Substitutions in a minibinder against a Bacillaceae group-specific protein

The starting design was a 73-residue minibinder that lay against its target, a group-specific protein from Bacillaceae, mainly through its second and third helices.

Target sequence, possibly a single domain: MIGLKTVSTGVLRKEPVTISAVVNLVNTGLSCEQVVIEVWNWSSYSNPVQLPVLIGNNQPVDFPYSLPAGNLAVMYTNLSGVLFYEVRVTYAEDTNIVVNSFGRSNALAAQEGNTVLNNQFVQIESDCS

Starting design: SLPDRRVRELLRQIRALAEEVEREGRLSEEQEKRAERLVKKVRKILDQNPGVDKKLVREFLELIRRIQRGRGQ

Co-folded model of the target and the binder:
């Protein structure tokens, strides 16, 4: 089968202490996979705005990101001033990518109210044509 | 570069296939098999060559999306 799938957290209310959204991606497959992550600010309700996605020490991610087999990638987005947000991840349908997202506080603690584990992501349509 | 050129050649074929699917309004079983062969070739090159031009990789993903729309009802 050929195709891409996009999975989403749905729109989440940011917990007050959450300052960033973190996305952990593990490629449990055997070959490198191309991955796209989008973080959307829905605070306006009607005009979602894409937020920057970072890796490492504040480095912008150039998408699609090439995720080697057996590797973890940790990406994050600053949620300062954000009330509602959504994480979307796109990858090939027949791959073994495991995605978890969580909110992180200033103390680097994961925030359960902004945690979406791989099996809680929902598949959505990858384009709005 | 040589990997970029190989990807570009494959993308021309994938683009032609996407245009076929769009004209017909559906993705046939034969077209899906052709797409699978071409996509596998591109993915193999990308796996072996991490330095391929990102513009080509973006176009590759967009072409996959165009073809898979032919599965729609």
């Amino acid at each position: 089968m050929i195709g891409l799938k996009t999975v989403s957290t749905g729109v989440l209310r940011k917990e007050p202490v959450t300052i960033s959204a973190v996305v952990n991606l593990v490629n449990t497959g055997l070959s490198c996979e191309q991955v796209v992550i989008e973080v959307w600010n829905w605070s306006s309700y009607s005009n979602p705005v894409q937020l920057p996605v970072l890796i490492g020490n504040n480095q912008p991610v150039d998408f699609p990101y090439s995720l080697p087999a057996g590797n973890l990638a940790v990406m994050y987005t600053n949620l300062s001033g954000v009330l509602f947000y959504e994480v979307r991840v796109t990858y090939a349908e027949d791959t073994n990518i495991v995605v978890n997202s969580f909110g992180r506080s200033n103390a680097l603690a994961a925030q359960e109210g902004n945690t979406v584990l791989n099996n809680q992501f929902v598949q959505i349509e990858s384009d709005c044509s | 570069s040589l990997p970029d050129r190989r990807v570009r050649e494959l993308l021309r074929q994938i683009r032609a296939l996407a245009e076929e699917v769009e004209r017909e309004g559906r993705l046939s079983e034969e077209q899906e098999k052709r797409a699978e062969r071409l996509v596998k070739k591109v993915r193999k090159i990308l796996d072996q060559n991490p330095g391929v031009d990102k513009k080509l990789v973006r176009e590759f993903l967009e072409l996959i999306r165009r073809i898979q729309r032919g599965r729609g009802q």

Helix 2 ran from target M1 and I2 to target S31 and C32. Helix 3 covered target L4, Q34 and P64, and arginines formed salt bridges around this patch. Residues belong to the binder unless marked as the target's. All structures and binding effects described here were computed, and none was measured. Each round modified the best design so far and was compared with it.

Round 1 changed E to D at position 32 and R to E at position 65, and predicted binding was greatly reduced. In helix 2, D32 gained a hydrogen bond to the backbone of target M1. In helix 3, however, E65 lost the arginine's packing on target L4 and only grazed target S126. A negative charge near target D127 may have been unfavorable.

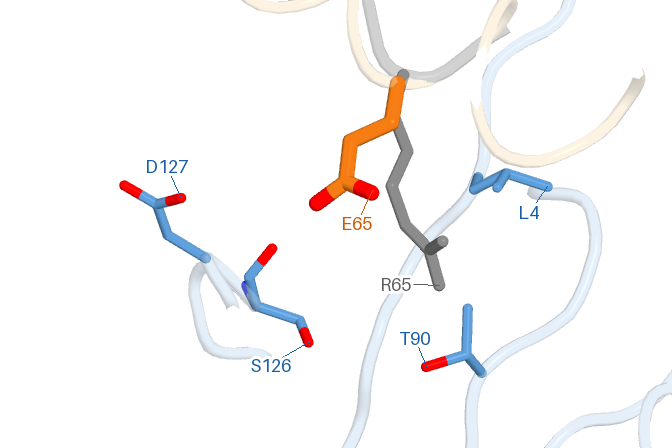
R to E at position 65 near target L4, T90, S126 and D127, with the old side chain gray, the new one orange and target residues blue. These views use one predicted model apiece and draw its polar contacts as dashes; the text counts only contacts that most of the models share.

Round 2 substituted D to H at position 47, K to E at 54 and L to R at 61. The modelled interaction became much weaker, with no reliable placement of the binder. D47 had bonded to the backbone of target C32, K54 to that of target D62 and P64, and L61 had rested on target L4, Q34 and P64. Charge on that largely nonpolar patch, or an acid beside target D62, could explain the loss.

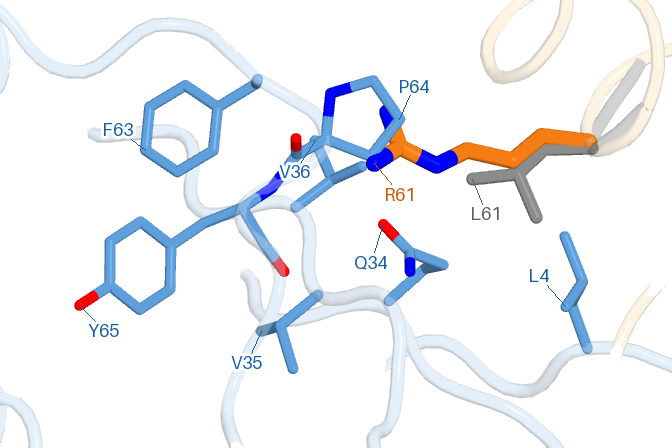
L to R at position 61, overlaid on the earlier pose, with target L4, Q34, V36 and P64 among those drawn.

In round 3, A to R at position 35, E to K at 36 and Q to L at 68 scored far below the starting design, and the binding arrangement was uncertain. A35 and E36 had touched target I2, while E36 and Q68 had hydrogen-bonded to the backbone of target M1 and L4, respectively. Leucine has no side-chain group for such a bond, and the new basic residues may have fitted poorly.

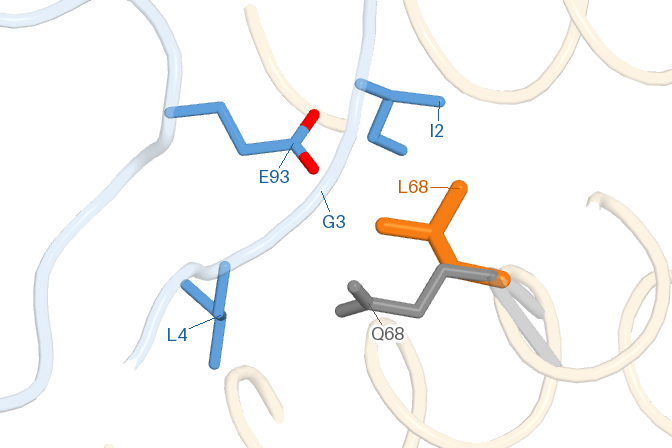
Q to L at position 68, overlaid on the earlier pose, with target I2, G3, L4 and E93.

Round 4 paired R to L at position 65 with R to Q at 71, and the predicted effect was strongly negative. No dependable pose emerged. R65 had lain against target L4, and R71, in the loop after helix 3, had bonded to the target I2 backbone and paired with target E93. Neutral glutamine could not replace that salt bridge.

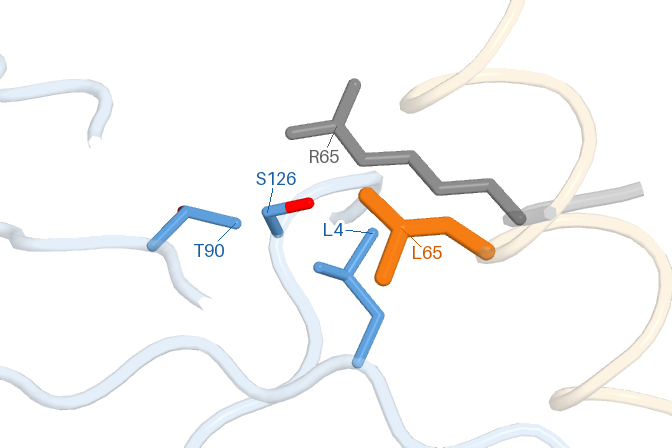
R to L at position 65, with target L4, T90 and S126.

Round 5 made R to K at position 6, R to E at 12 and F to D at 60, which were predicted to be deleterious. None of these positions in helices 1 and 3 held a steady target contact before or after. R43 lost its salt bridge to target E33, but local contacts did not explain why.

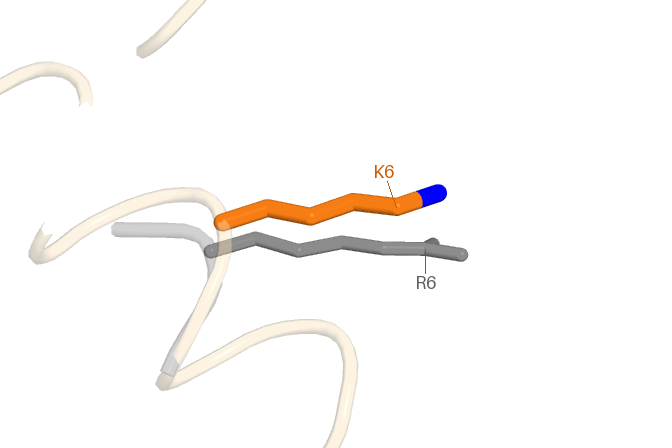
R to K at position 6, with no target residue near enough to draw.

With E to D at position 36 and L to M at 61, round 6 improved predicted binding. M61 kept the leucine's contacts and also reached target V36, plausibly because methionine is longer and more flexible. The shorter D36 still touched target M1 but gave up its backbone hydrogen bond there and its contact with target I2. E32 now bonded to target M1, and I67 settled against it. Neither substitution was tested alone, and both were carried forward.

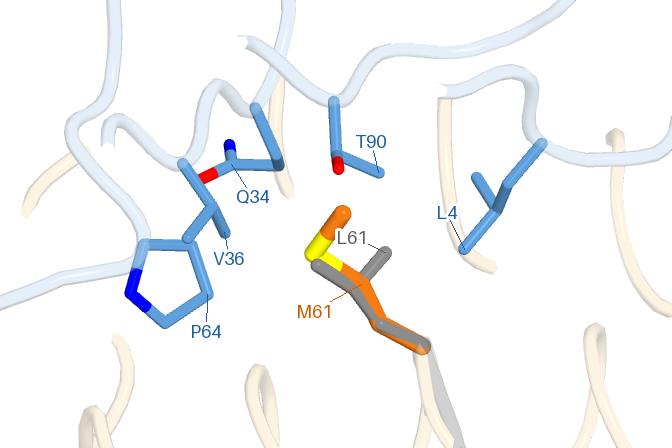
L to M at position 61, with target L4, Q34, V36, P64 and T90.

Round 7 introduced R to M at position 58, Q to M at 68 and R to S at 71. This variant scored far below the best design so far and could not be placed with confidence. The substitutions removed the charges that paired R58 with target D62 and R71 with target E93, along with the Q68 amide. These polar links probably helped orient helix 3.

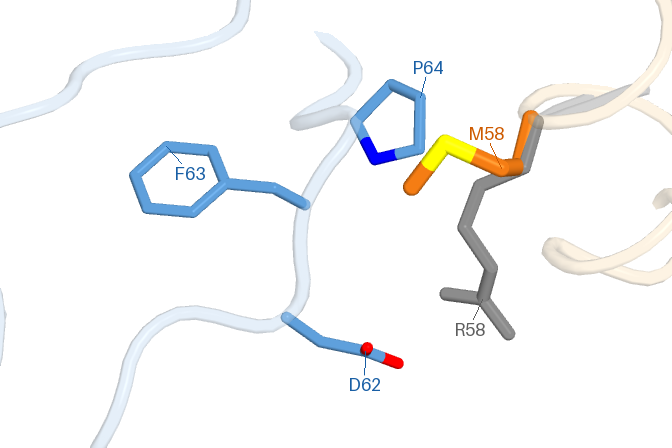
R to M at position 58, with target D62, F63 and P64.

Round 8 tested D to F at position 36 and R to K at 71, and predicted binding fell sharply. F36 still touched target M1, but E32 lost its hold there. Although positively charged, K71 made neither the salt bridge to target E93 nor the bond to the target M1 backbone. Arginine's reach and branched hydrogen-bonding group may be needed to make both.

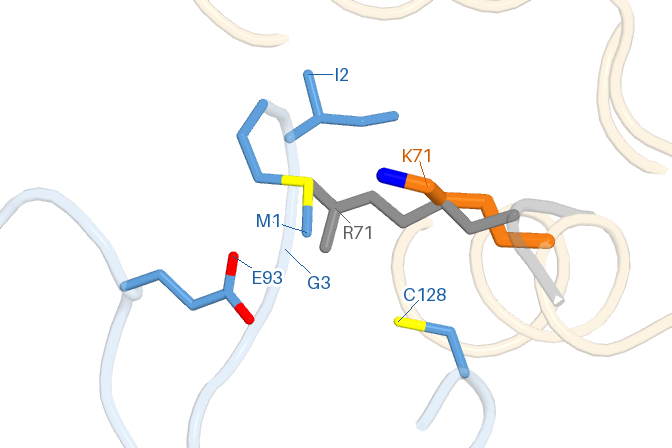
R to K at position 71, with target M1, I2, G3, E93 and C128.

In round 9, D to M at position 36, I to W at 67 and R to N at 71 weakened the modelled interaction. M36 covered target M1 and I2, and W67 contacted target I2 instead of M1. N71 had no lasting contact, and E32 again let go of target M1. The added nonpolar packing apparently did not make up for the lost polar bonds.

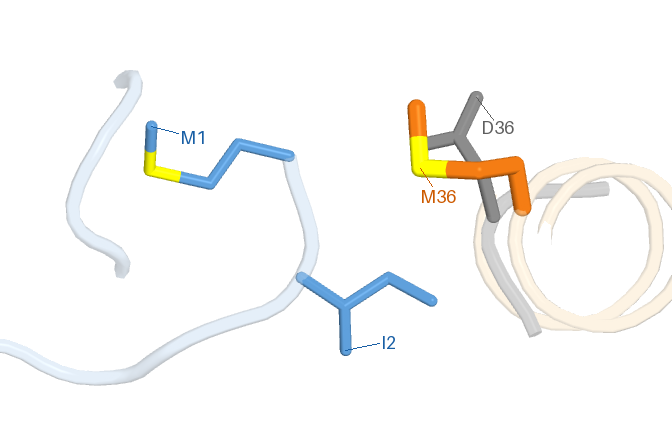
D to M at position 36, with target M1 and I2.

Round 10 combined D to S at position 47, F to D at 60 and G to Y at 70, and the predicted effect was positive. S47 kept the hydrogen bond to the target C32 backbone while dropping the contact with target S31, and R71 gained packing on target M1. A neutral hydroxyl may suit a site near target E33 better than an acid does. D60 and Y70 made no steady contacts, and D60 had also appeared in the weaker round 5 variant, so the source of the gain was unclear. All three were retained.

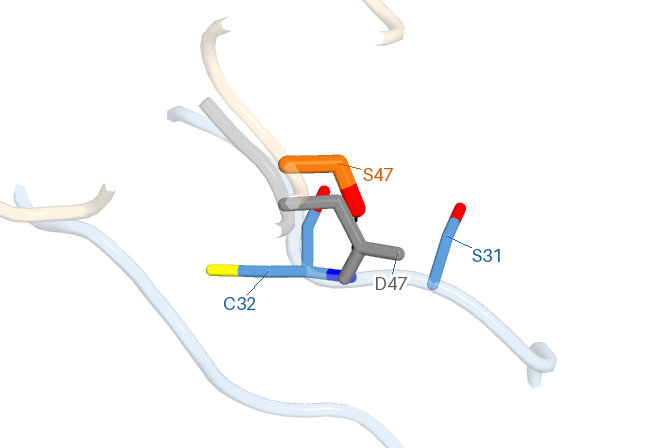
D to S at position 47, with target S31 and C32.

Round 11 changed A to G at position 35, K to R at 40 and R to K at 65, leaving predicted binding essentially unchanged. G35 lost most of its contact with target M1. R40 pressed more closely on target I2, as did K65 on target L4 and S126. These small shifts may have cancelled, and the substitutions were not kept.

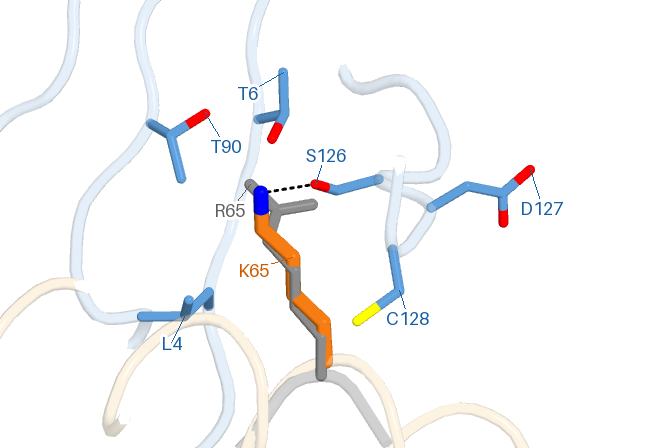
R to K at position 65, with target L4, T6, T90 and S126 to C128.

Round 12 took A to G at position 35 with K to E at 55 and was predicted to be neutral. G35 again only brushed target M1, and position 55 in helix 3 stayed out of steady contact. The alanine methyl group therefore seemed to contribute little. Neither substitution was adopted.

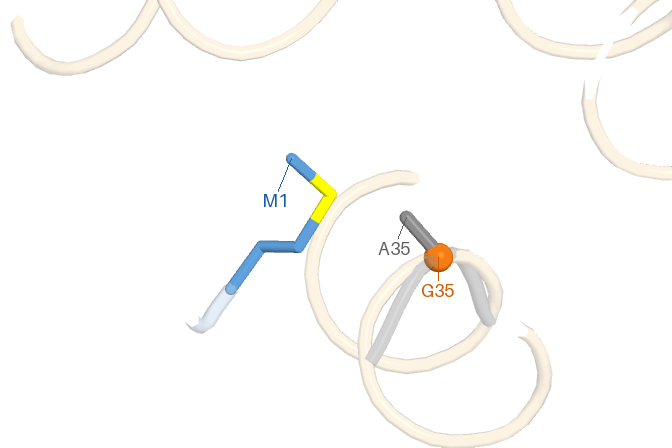
A to G at position 35, with target M1.

Round 13 made D to E at position 36, R to E at 43 and R to L at 65, and the modelled interaction was far weaker. E43 lost the salt bridges to target E33 and D94 and probably repelled those acids. E36 lacked the bond that D36 had by then formed to the target I2 backbone, and R71 lost its bond to target M1. New packing of L65 on target L4, S126 and C128 evidently did not compensate.

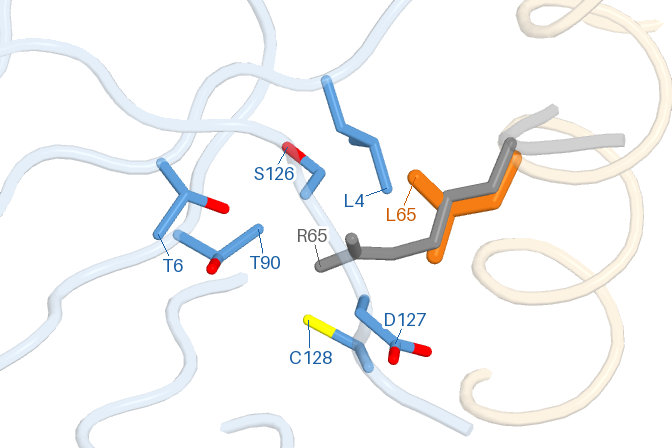
R to L at position 65, with target L4, T6, T90 and S126 to C128.

In round 14, S to Y at position 47, M to L at 61 and I to F at 64 greatly reduced predicted binding and left the pose unresolved. Leucine had been accommodated at 61 in the starting design, which made the aromatic residues likelier causes. Tyrosine may have been too large beside target C32, or phenylalanine too large where I64 had fitted against target G3 and L4.

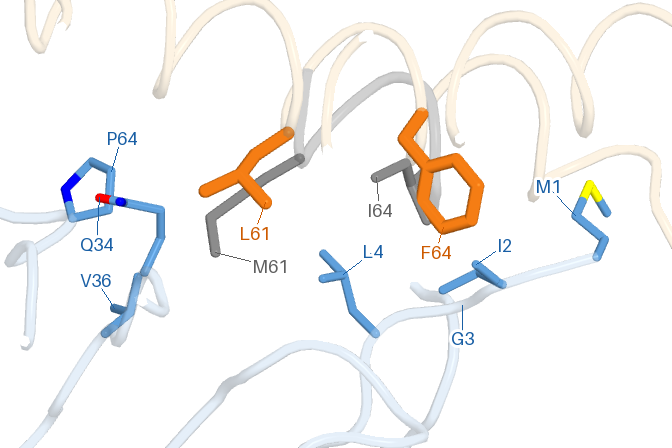
M to L at position 61 and I to F at 64, with target M1 to L4, Q34, V36 and P64.

Round 15 substituted L to V at position 27 and R to P at 71, with a large negative predicted effect. L27, in a loop, had only skimmed target M1, and V27 made no steady contact. P71 lost the arginine's links to target M1 and E93, probably the greater cost, and R43 parted from target E33.

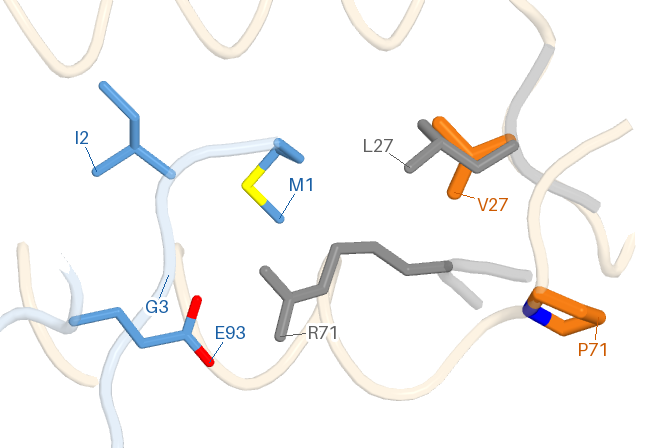
R to P at position 71 and L to V at 27, with target M1, I2, G3 and E93.

Round 16 changed P to H at position 50 and R to H at 69, which was predicted to be strongly deleterious. The loop proline had grazed target S66, whereas H50 lay against target C32. H69, shorter and mostly uncharged, lost the salt bridge to target D127. The binder shifted, breaking the links from R43 to target D94 and from S47 to target C32.

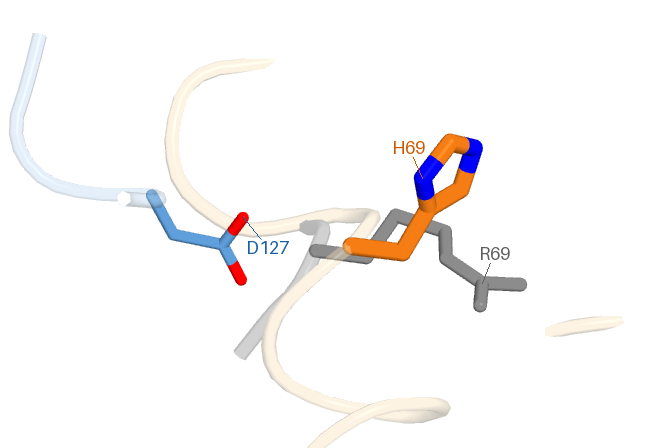
R to H at position 69, with target D127.

The best design overall came from round 10 and scored above the start, with a confidently predicted interface. It carried E to D at position 36, D to S at 47, F to D at 60, L to M at 61 and G to Y at 70.

Final design: SLPDRRVRELLRQIRALAEEVEREGRLSEEQEKRADRLVKKVRKILSQNPGVDKKLVREDMELIRRIQRYRGQ

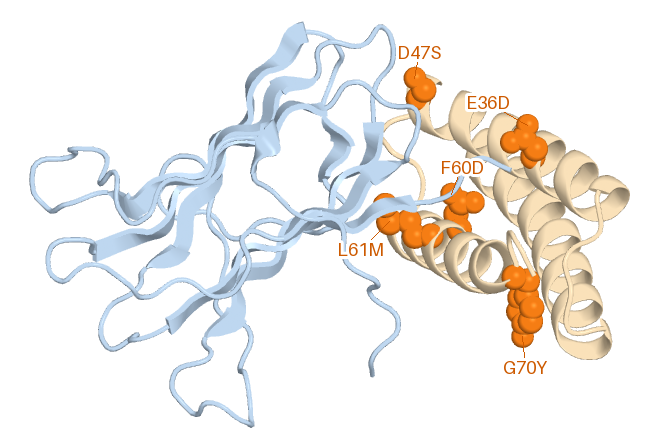
The final complex, with the target pale blue, the binder pale orange and side chains that differ from the start as orange spheres.

The predictions favored a nonpolar, nonaromatic center of V57, M61 and I64 over target G3, L4, Q34, V36 and P64. Around it they favored arginines facing the target's acids: R43 for target E33 and D94, R58 for target D62, R69 for target D127 and R71 for target E93. Every variant lacking R71 scored lower, even with lysine there. Exposed target backbone was best met by polar side chains, namely E32 and D36 at target M1 and I2, S47 at target C32, K54 at target P64 and Q68 at target L4. Glycine at 35 and lysine at 65 appeared tolerable.

Because substitutions were always made in groups, the advice for any single position remains an inference. The predictions argued against charge at 61, aromatic bulk at 47 or 64, acids facing the target's acids, and trading the surrounding polar bonds for extra nonpolar contact.